Interviewer: The target is a bacterial GATA-type domain-containing protein, or possibly one domain of it: MCWGIECNNGWYELLSSVCWRIFQHEKNIADRVRIRNENNKENDQSDLEYIPVKFDQIKEKFGGLRIYYSGGDDYVEGVVGMAEEYSYKVCEVCGNSGKPNKGGWITTLCNNCRNKDEKWIPPEFPG

The starting binder is a nanobody, numbered sequentially along its chain rather than by an antibody scheme: QVQLQESGGGLVQAGGSLRLSCAASGTTDYIFYTGWYRQAPGKEREFVATIFSYDLTIYADSVKGRFTISRDNAKNTVYLQMNSLKPEDTAVYYCAVYITGLASPDDTANYWGQGTQVTVSS

Where do they meet?

Designer: The target offers a helical surface bearing Tyr12, Cys19, Trp20 and Phe23, with Ile5 and Phe55 nearby, and a proline-rich tail from Trp120 onward. The nanobody's CDR1 and CDR2 loops cover the helical surface, while its framework, CDR3 and part of CDR1 meet the tail. Every structure and outcome here is a computed prediction, not a measurement.

Interviewer: What does the first mutant change?

Designer: It combines Tyr30Ser in CDR1 with Ile58Phe in CDR2. Tyr30 lies against the target's Trp20 and Phe23, and Ile58 against Ile5, Tyr12 and Trp120. The pair is predicted to be beneficial and becomes the parent sequence. The binder shifts: Ser30 only grazes the target, Phe58 trades Trp120 for Leu15, and the binder's Phe32 moves onto Trp20 and Phe23. Shrinking residue 30 may make room for Phe32, and a ring may suit the hydrophobic patch at 58, but neither effect is isolated.

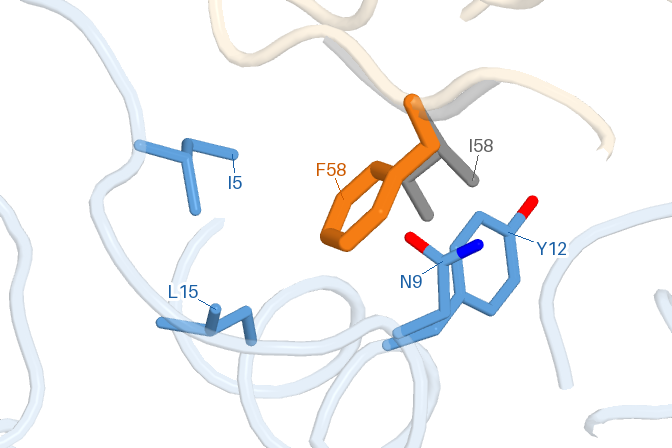
Ile58Phe near the target's Ile5, Tyr12 and Leu15, with the old side chain gray, the new one orange and target residues blue. Each close-up shows one of several predicted models, with close polar atoms joined by dashes; the discussion ignores those that don't recur across predictions.

Interviewer: What about Phe32Asn with Phe52Tyr?

Designer: Phe32 in CDR1 covers the target's Cys19, Trp20 and Phe23, and Phe52 in CDR2 meets Tyr12 and Ser16. This mutant is far less likely to bind, by the model, which cannot place it with confidence. Both mutations add polarity where nonpolar rings sit, and either could be responsible.

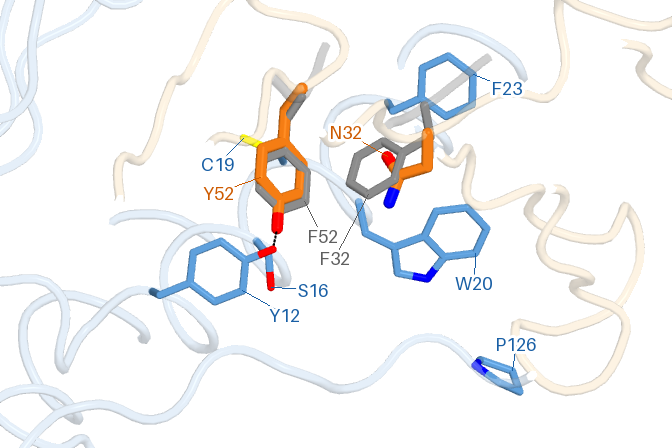
Phe32Asn and Phe52Tyr with the target's Tyr12, Ser16, Cys19, Trp20 and Phe23.

Interviewer: And Tyr98Asn with Leu102Arg, in CDR3?

Designer: Tyr98 touches the target's Trp20 and Phe125, and Leu102 touches Gln24. The combination is predicted to be neutral, so the parent sequence stays. Neither new residue keeps a steady contact, which suggests that the old contacts contribute little in this pose.

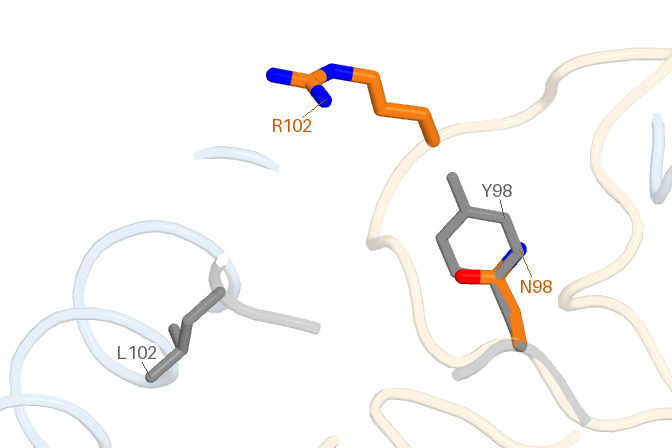
Tyr98Asn and Leu102Arg, with no target residue close enough to draw.

Interviewer: How does Gly101Thr fare?

Designer: Gly101, also in CDR3, has no lasting contact with the target. The mutation is predicted to be harmless but brings no gain, and is not kept. Threonine makes no steady contact either, so the loop seems simply to have room for it.

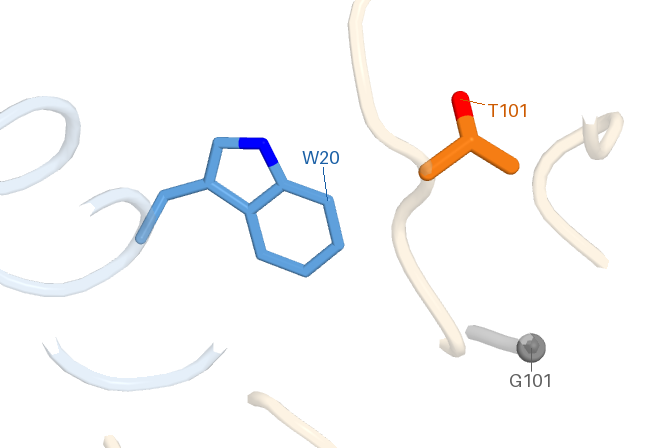
Gly101Thr beside the target's Trp20.

Interviewer: And Gly101Ser?

Designer: Replacing the same unengaged glycine with serine is predicted to be neutral, leaving the parent sequence as it is. The small hydroxyl finds no regular partner on the target.

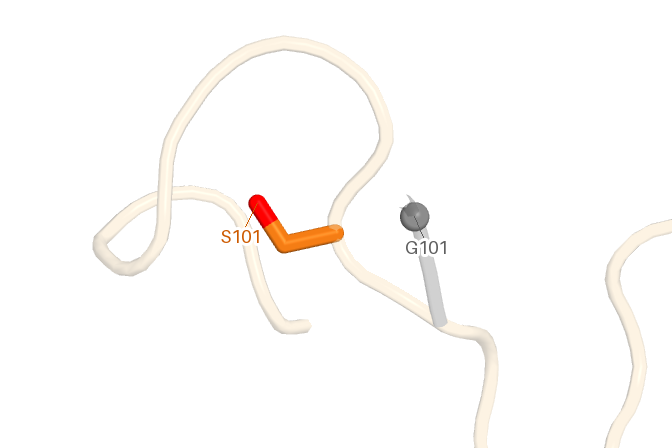
Gly101Ser, with no target residue within drawing range.

Interviewer: What happens with Gly101Lys and Leu102Phe?

Designer: These replace that glycine and the leucine resting on the target's Gln24. By the model, binding is about as likely as before, and neither carries forward. Lys101 only brushes the target's Lys27, and Phe102 has no stable contact. This stretch probably tolerates bulk and charge because its side chains can stay outside the interface.

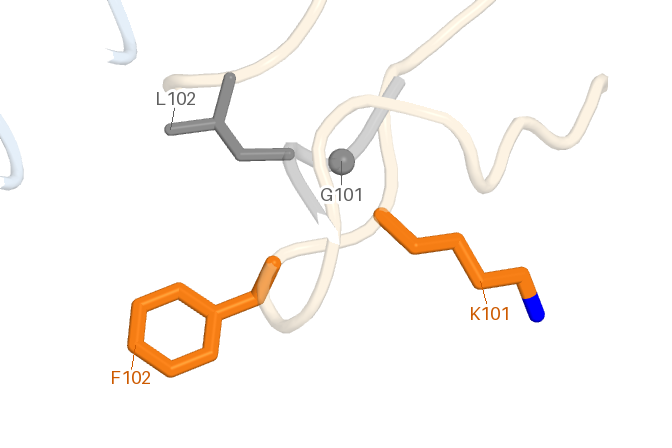
Gly101Lys and Leu102Phe, with no target residue near enough to show.

Interviewer: What does Tyr33Thr do?

Designer: Tyr33, in CDR1, lies against Phe125 and Pro126 of the target's tail. The mutation is predicted to be helpful and joins the parent sequence. Thr33 keeps only Pro126, but the framework gains: Tyr37 hydrogen-bonds to the backbone of Phe125 and touches Pro126, and Phe47 meets Pro123. The smaller side chain probably lets the tail settle against the framework, so a residue can help by making way for its neighbors.

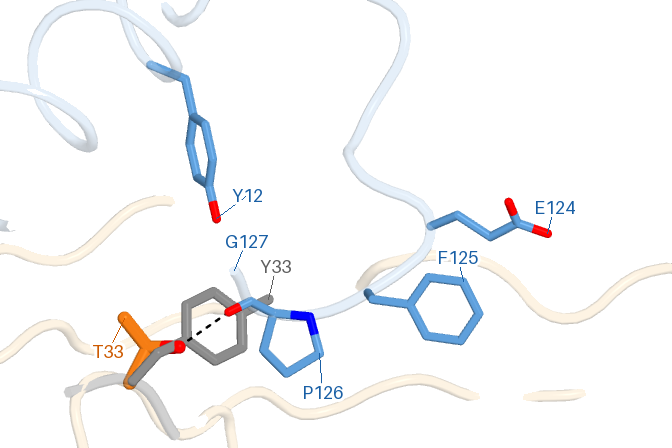
Tyr33Thr with the target's Tyr12 and tail residues Glu124 to Gly127.

Interviewer: What of Tyr54Phe with Asn110Lys?

Designer: Tyr54, in CDR2, nestles among the target's Cys19, Ile22, Phe23 and Phe55 and hydrogen-bonds to Glu26. Asn110, in CDR3, touches Phe125. Together the mutations are predicted to be neutral and are left behind. Phe54 loses the hydrogen bond but keeps the packing and adds Val53, while Lys110 still meets Phe125. The ring at 54 seems to matter more than its hydroxyl.

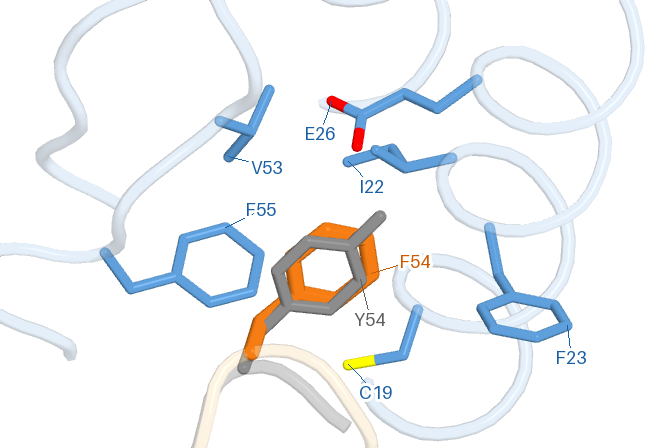
Tyr54Phe among the target's Cys19, Ile22, Phe23, Glu26, Val53 and Phe55.

Interviewer: And Phe32Tyr with Tyr54Ser?

Designer: Phe32 covers the target's Cys19, Trp20 and Phe23, next to the pocket that Tyr54 fills. This mutant is predicted to be deleterious, and the parent sequence stands. Tyr32 keeps those contacts and adds a hydrogen bond to the backbone of Trp20, whereas Ser54 retains only Phe55. The emptied pocket is the likelier cost, though a buried hydroxyl at 32 could contribute.

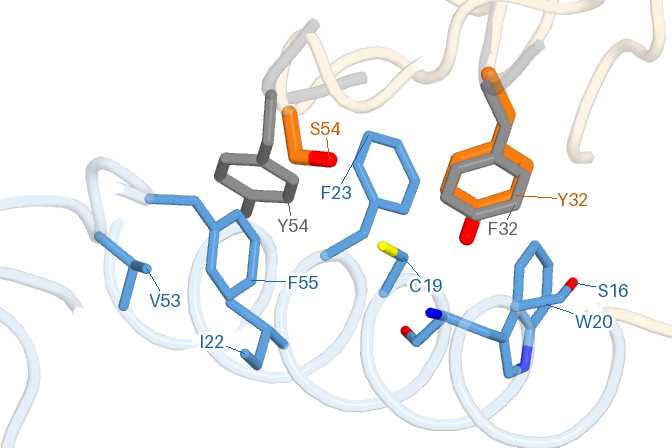
Phe32Tyr and Tyr54Ser near the target's Cys19, Trp20, Ile22, Phe23 and Phe55.

Interviewer: How about Gly35Arg with Phe58Asn?

Designer: Gly35, in CDR1, just reaches the target's Pro126, and Phe58 rests on Ile5, Tyr12 and Leu15. The pair is predicted to be very harmful and is dropped. Asn58 hydrogen-bonds to Asn9 and Tyr12 but gives up Ile5 and Leu15. Arg35 skims Pro123 and Glu124, and the binder's Tyr37 loses its bond to the tail. Polar contacts may be a poor exchange for hydrophobic burial, and arginine may crowd the tail.

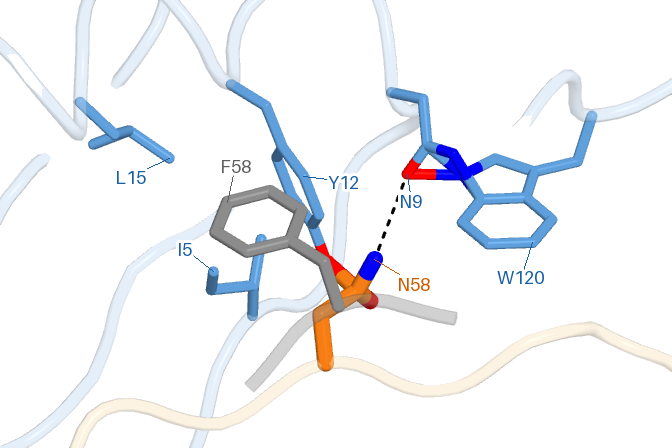
Phe58Asn with the target's Ile5, Asn9, Tyr12, Leu15 and Trp120.

Interviewer: What comes of Phe32Leu with Pro105Thr?

Designer: Phe32 spans the target's Cys19, Trp20 and Phe23, while Pro105 in CDR3 touches Gln24. The model makes this mutant less likely to bind, so it is set aside. Leu32 holds the aromatic pair but misses Cys19, and Thr105 has no steady contact. Leucine may fill the site less well than a flat ring, or losing proline may loosen CDR3.

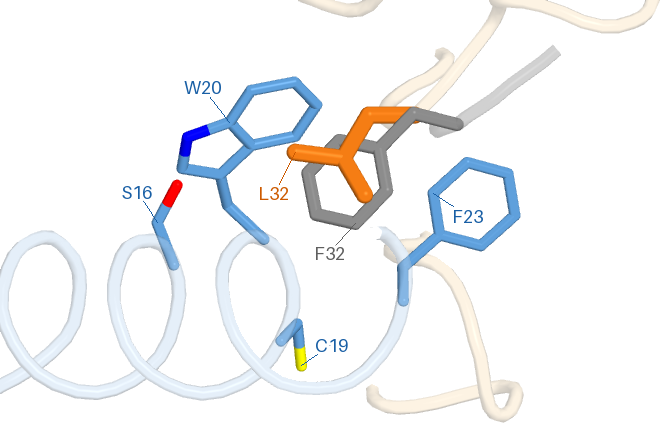
Phe32Leu facing the target's Ser16, Cys19, Trp20 and Phe23.

Interviewer: And Phe52Ser alone?

Designer: Phe52 lies along the target's Tyr12, Ser16 and Cys19. The mutation is predicted to be deleterious, so phenylalanine stays. Ser52 scarcely reaches Cys19, the binder shifts, and its Tyr37 loses hold of Glu124 and Phe125. New contacts elsewhere apparently do not compensate. This ring probably sets how the whole nanobody sits on the helix.

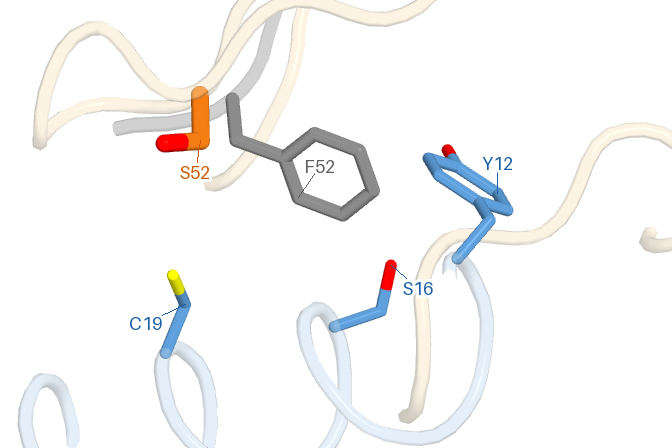
Phe52Ser beside the target's Tyr12, Ser16 and Cys19.

Interviewer: What about Phe58Ile with Tyr98His?

Designer: Phe58 contacts the target's Ile5, Tyr12 and Leu15, and Tyr98 now touches Trp20, Pro126 and Gly127. A strongly deleterious effect is predicted, and the parent sequence is unchanged. Ile58, the starting residue, misses Leu15, His98 disengages, and the binder's Tyr37 loses much of its grip on the tail. The earlier tolerance of Asn98 points toward position 58, but that mutant still has Tyr33, and Tyr98 may matter more with the tail rearranged.

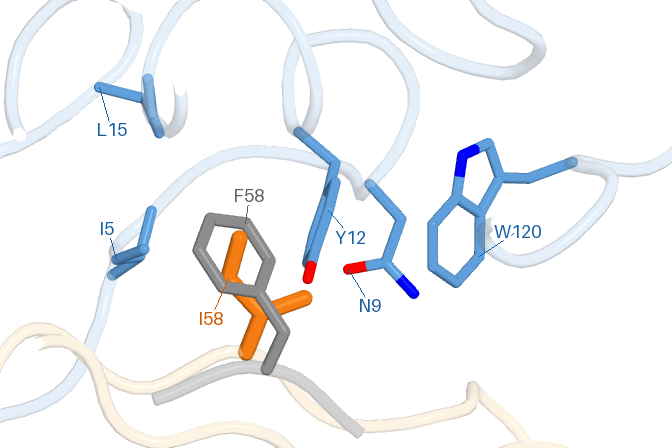
Phe58Ile near the target's Ile5, Tyr12, Leu15 and Trp120.

Interviewer: How do Asp29Ala and Ser53Asn fare?

Designer: Asp29 in CDR1 grazes the target's Phe23, and Ser53 in CDR2 sits against it. The pair is predicted to be harmful and is not adopted. Ala29 loses touch, Asn53 still meets Phe23, and some tail contacts rearrange. These modest changes do not clearly explain the result.

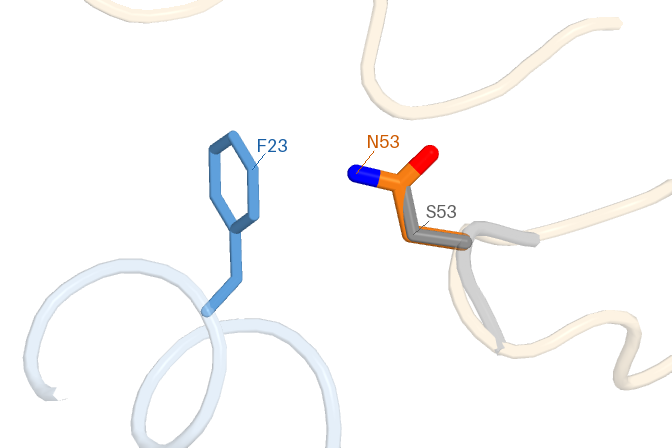
Ser53Asn next to the target's Phe23.

Interviewer: And Ser53Tyr with Leu102Ala?

Designer: Ser53 meets the target's Phe23, while Leu102 has no steady contact in the current parent sequence. This mutant is more likely to bind, by the model, and both mutations carry forward. Tyr53 lies against Phe23, the backbone of Ala102 hydrogen-bonds to Lys27, and the binder's Asn110 bonds to the backbone of Gly127. Ring-to-ring packing and a closer approach by CDR3 are both plausible reasons.

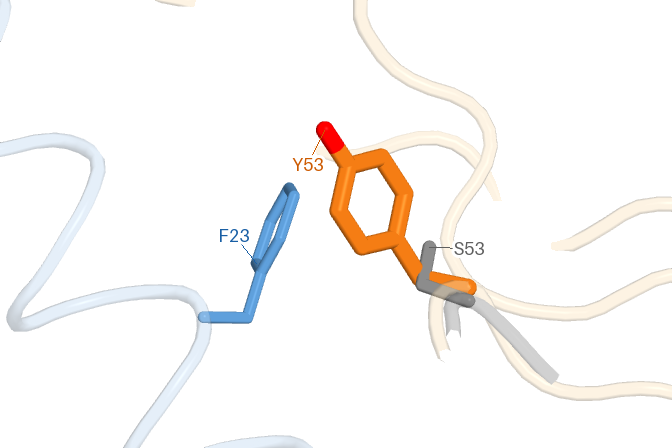
Ser53Tyr alongside the target's Phe23.

Interviewer: What do Tyr54Phe and Asn110Lys do in this parent sequence?

Designer: Tyr54, in its pocket, now hydrogen-bonds to the backbone of the target's Ile22 and Phe23 as well as to Glu26. Asn110 touches Pro126 and bonds to Gly127. Again the pair is predicted to be neutral and is not kept. Those bonds vanish, but Phe54 fills the pocket, Lys110 meets Phe125, and the binder's Thr33 and Tyr37 gain bonds to the tail's backbone, perhaps offsetting the loss.

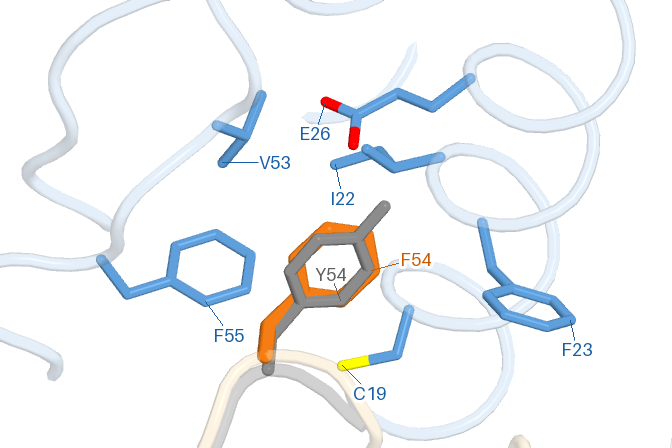
Tyr54Phe surrounded by the target's Cys19, Ile22, Phe23, Glu26, Val53 and Phe55.

Interviewer: And Tyr53Arg?

Designer: Tyr53 rests on the target's Phe23. The mutation is predicted to be highly deleterious, so tyrosine stays. Arg53 still touches Phe23, but the binder's Ser30 loses that ring and Ala102 loses its bond to Lys27. A flexible, positive side chain may suit this spot poorly, though the contacts hardly explain so large an effect.

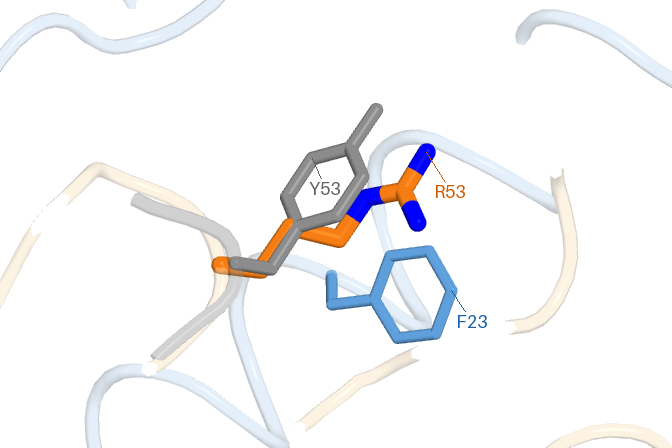
Tyr53Arg at the target's Phe23.

Interviewer: Which design is best overall?

Designer: The one carrying Tyr30Ser, Tyr33Thr, Ser53Tyr, Ile58Phe and Leu102Ala. By the model it is far more likely to bind than the start, although its interface is predicted with only moderate confidence. Its sequence is: QVQLQESGGGLVQAGGSLRLSCAASGTTDSIFTTGWYRQAPGKEREFVATIFYYDLTFYADSVKGRFTISRDNAKNTVYLQMNSLKPEDTAVYYCAVYITGAASPDDTANYWGQGTQVTVSS

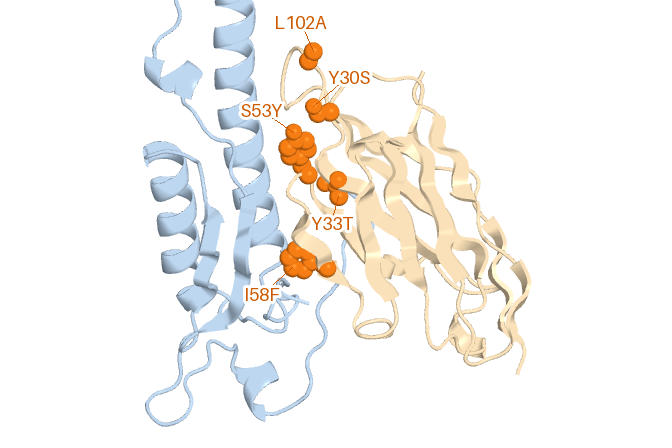
The final complex, with the target pale blue, the binder pale orange and the side chains that differ from the start as orange spheres.

Interviewer: So what does this target want from a binder?

Designer: The predictions favor aromatic rings along its helical surface: Phe32 on the target's Cys19, Trp20 and Phe23, Phe52 on Tyr12 and Ser16, Tyr53 on Phe23, tyrosine or phenylalanine at 54 in the pocket by Ile22 and Phe55, and Phe58 on Ile5, Tyr12 and Leu15. They also favor threonine over tyrosine at 33, which seems to let the tail lie along the binder's Tyr37, Phe47 and Trp112. The best design has small residues at 30 and 102, while 101 accepts varied side chains.

They disfavor serine at 52, arginine at 53 and, judging from paired mutations, smaller or more polar residues at 32, 54 and 58 or bulk at 35. Here a new hydrogen bond is not expected to make up for a lost ring.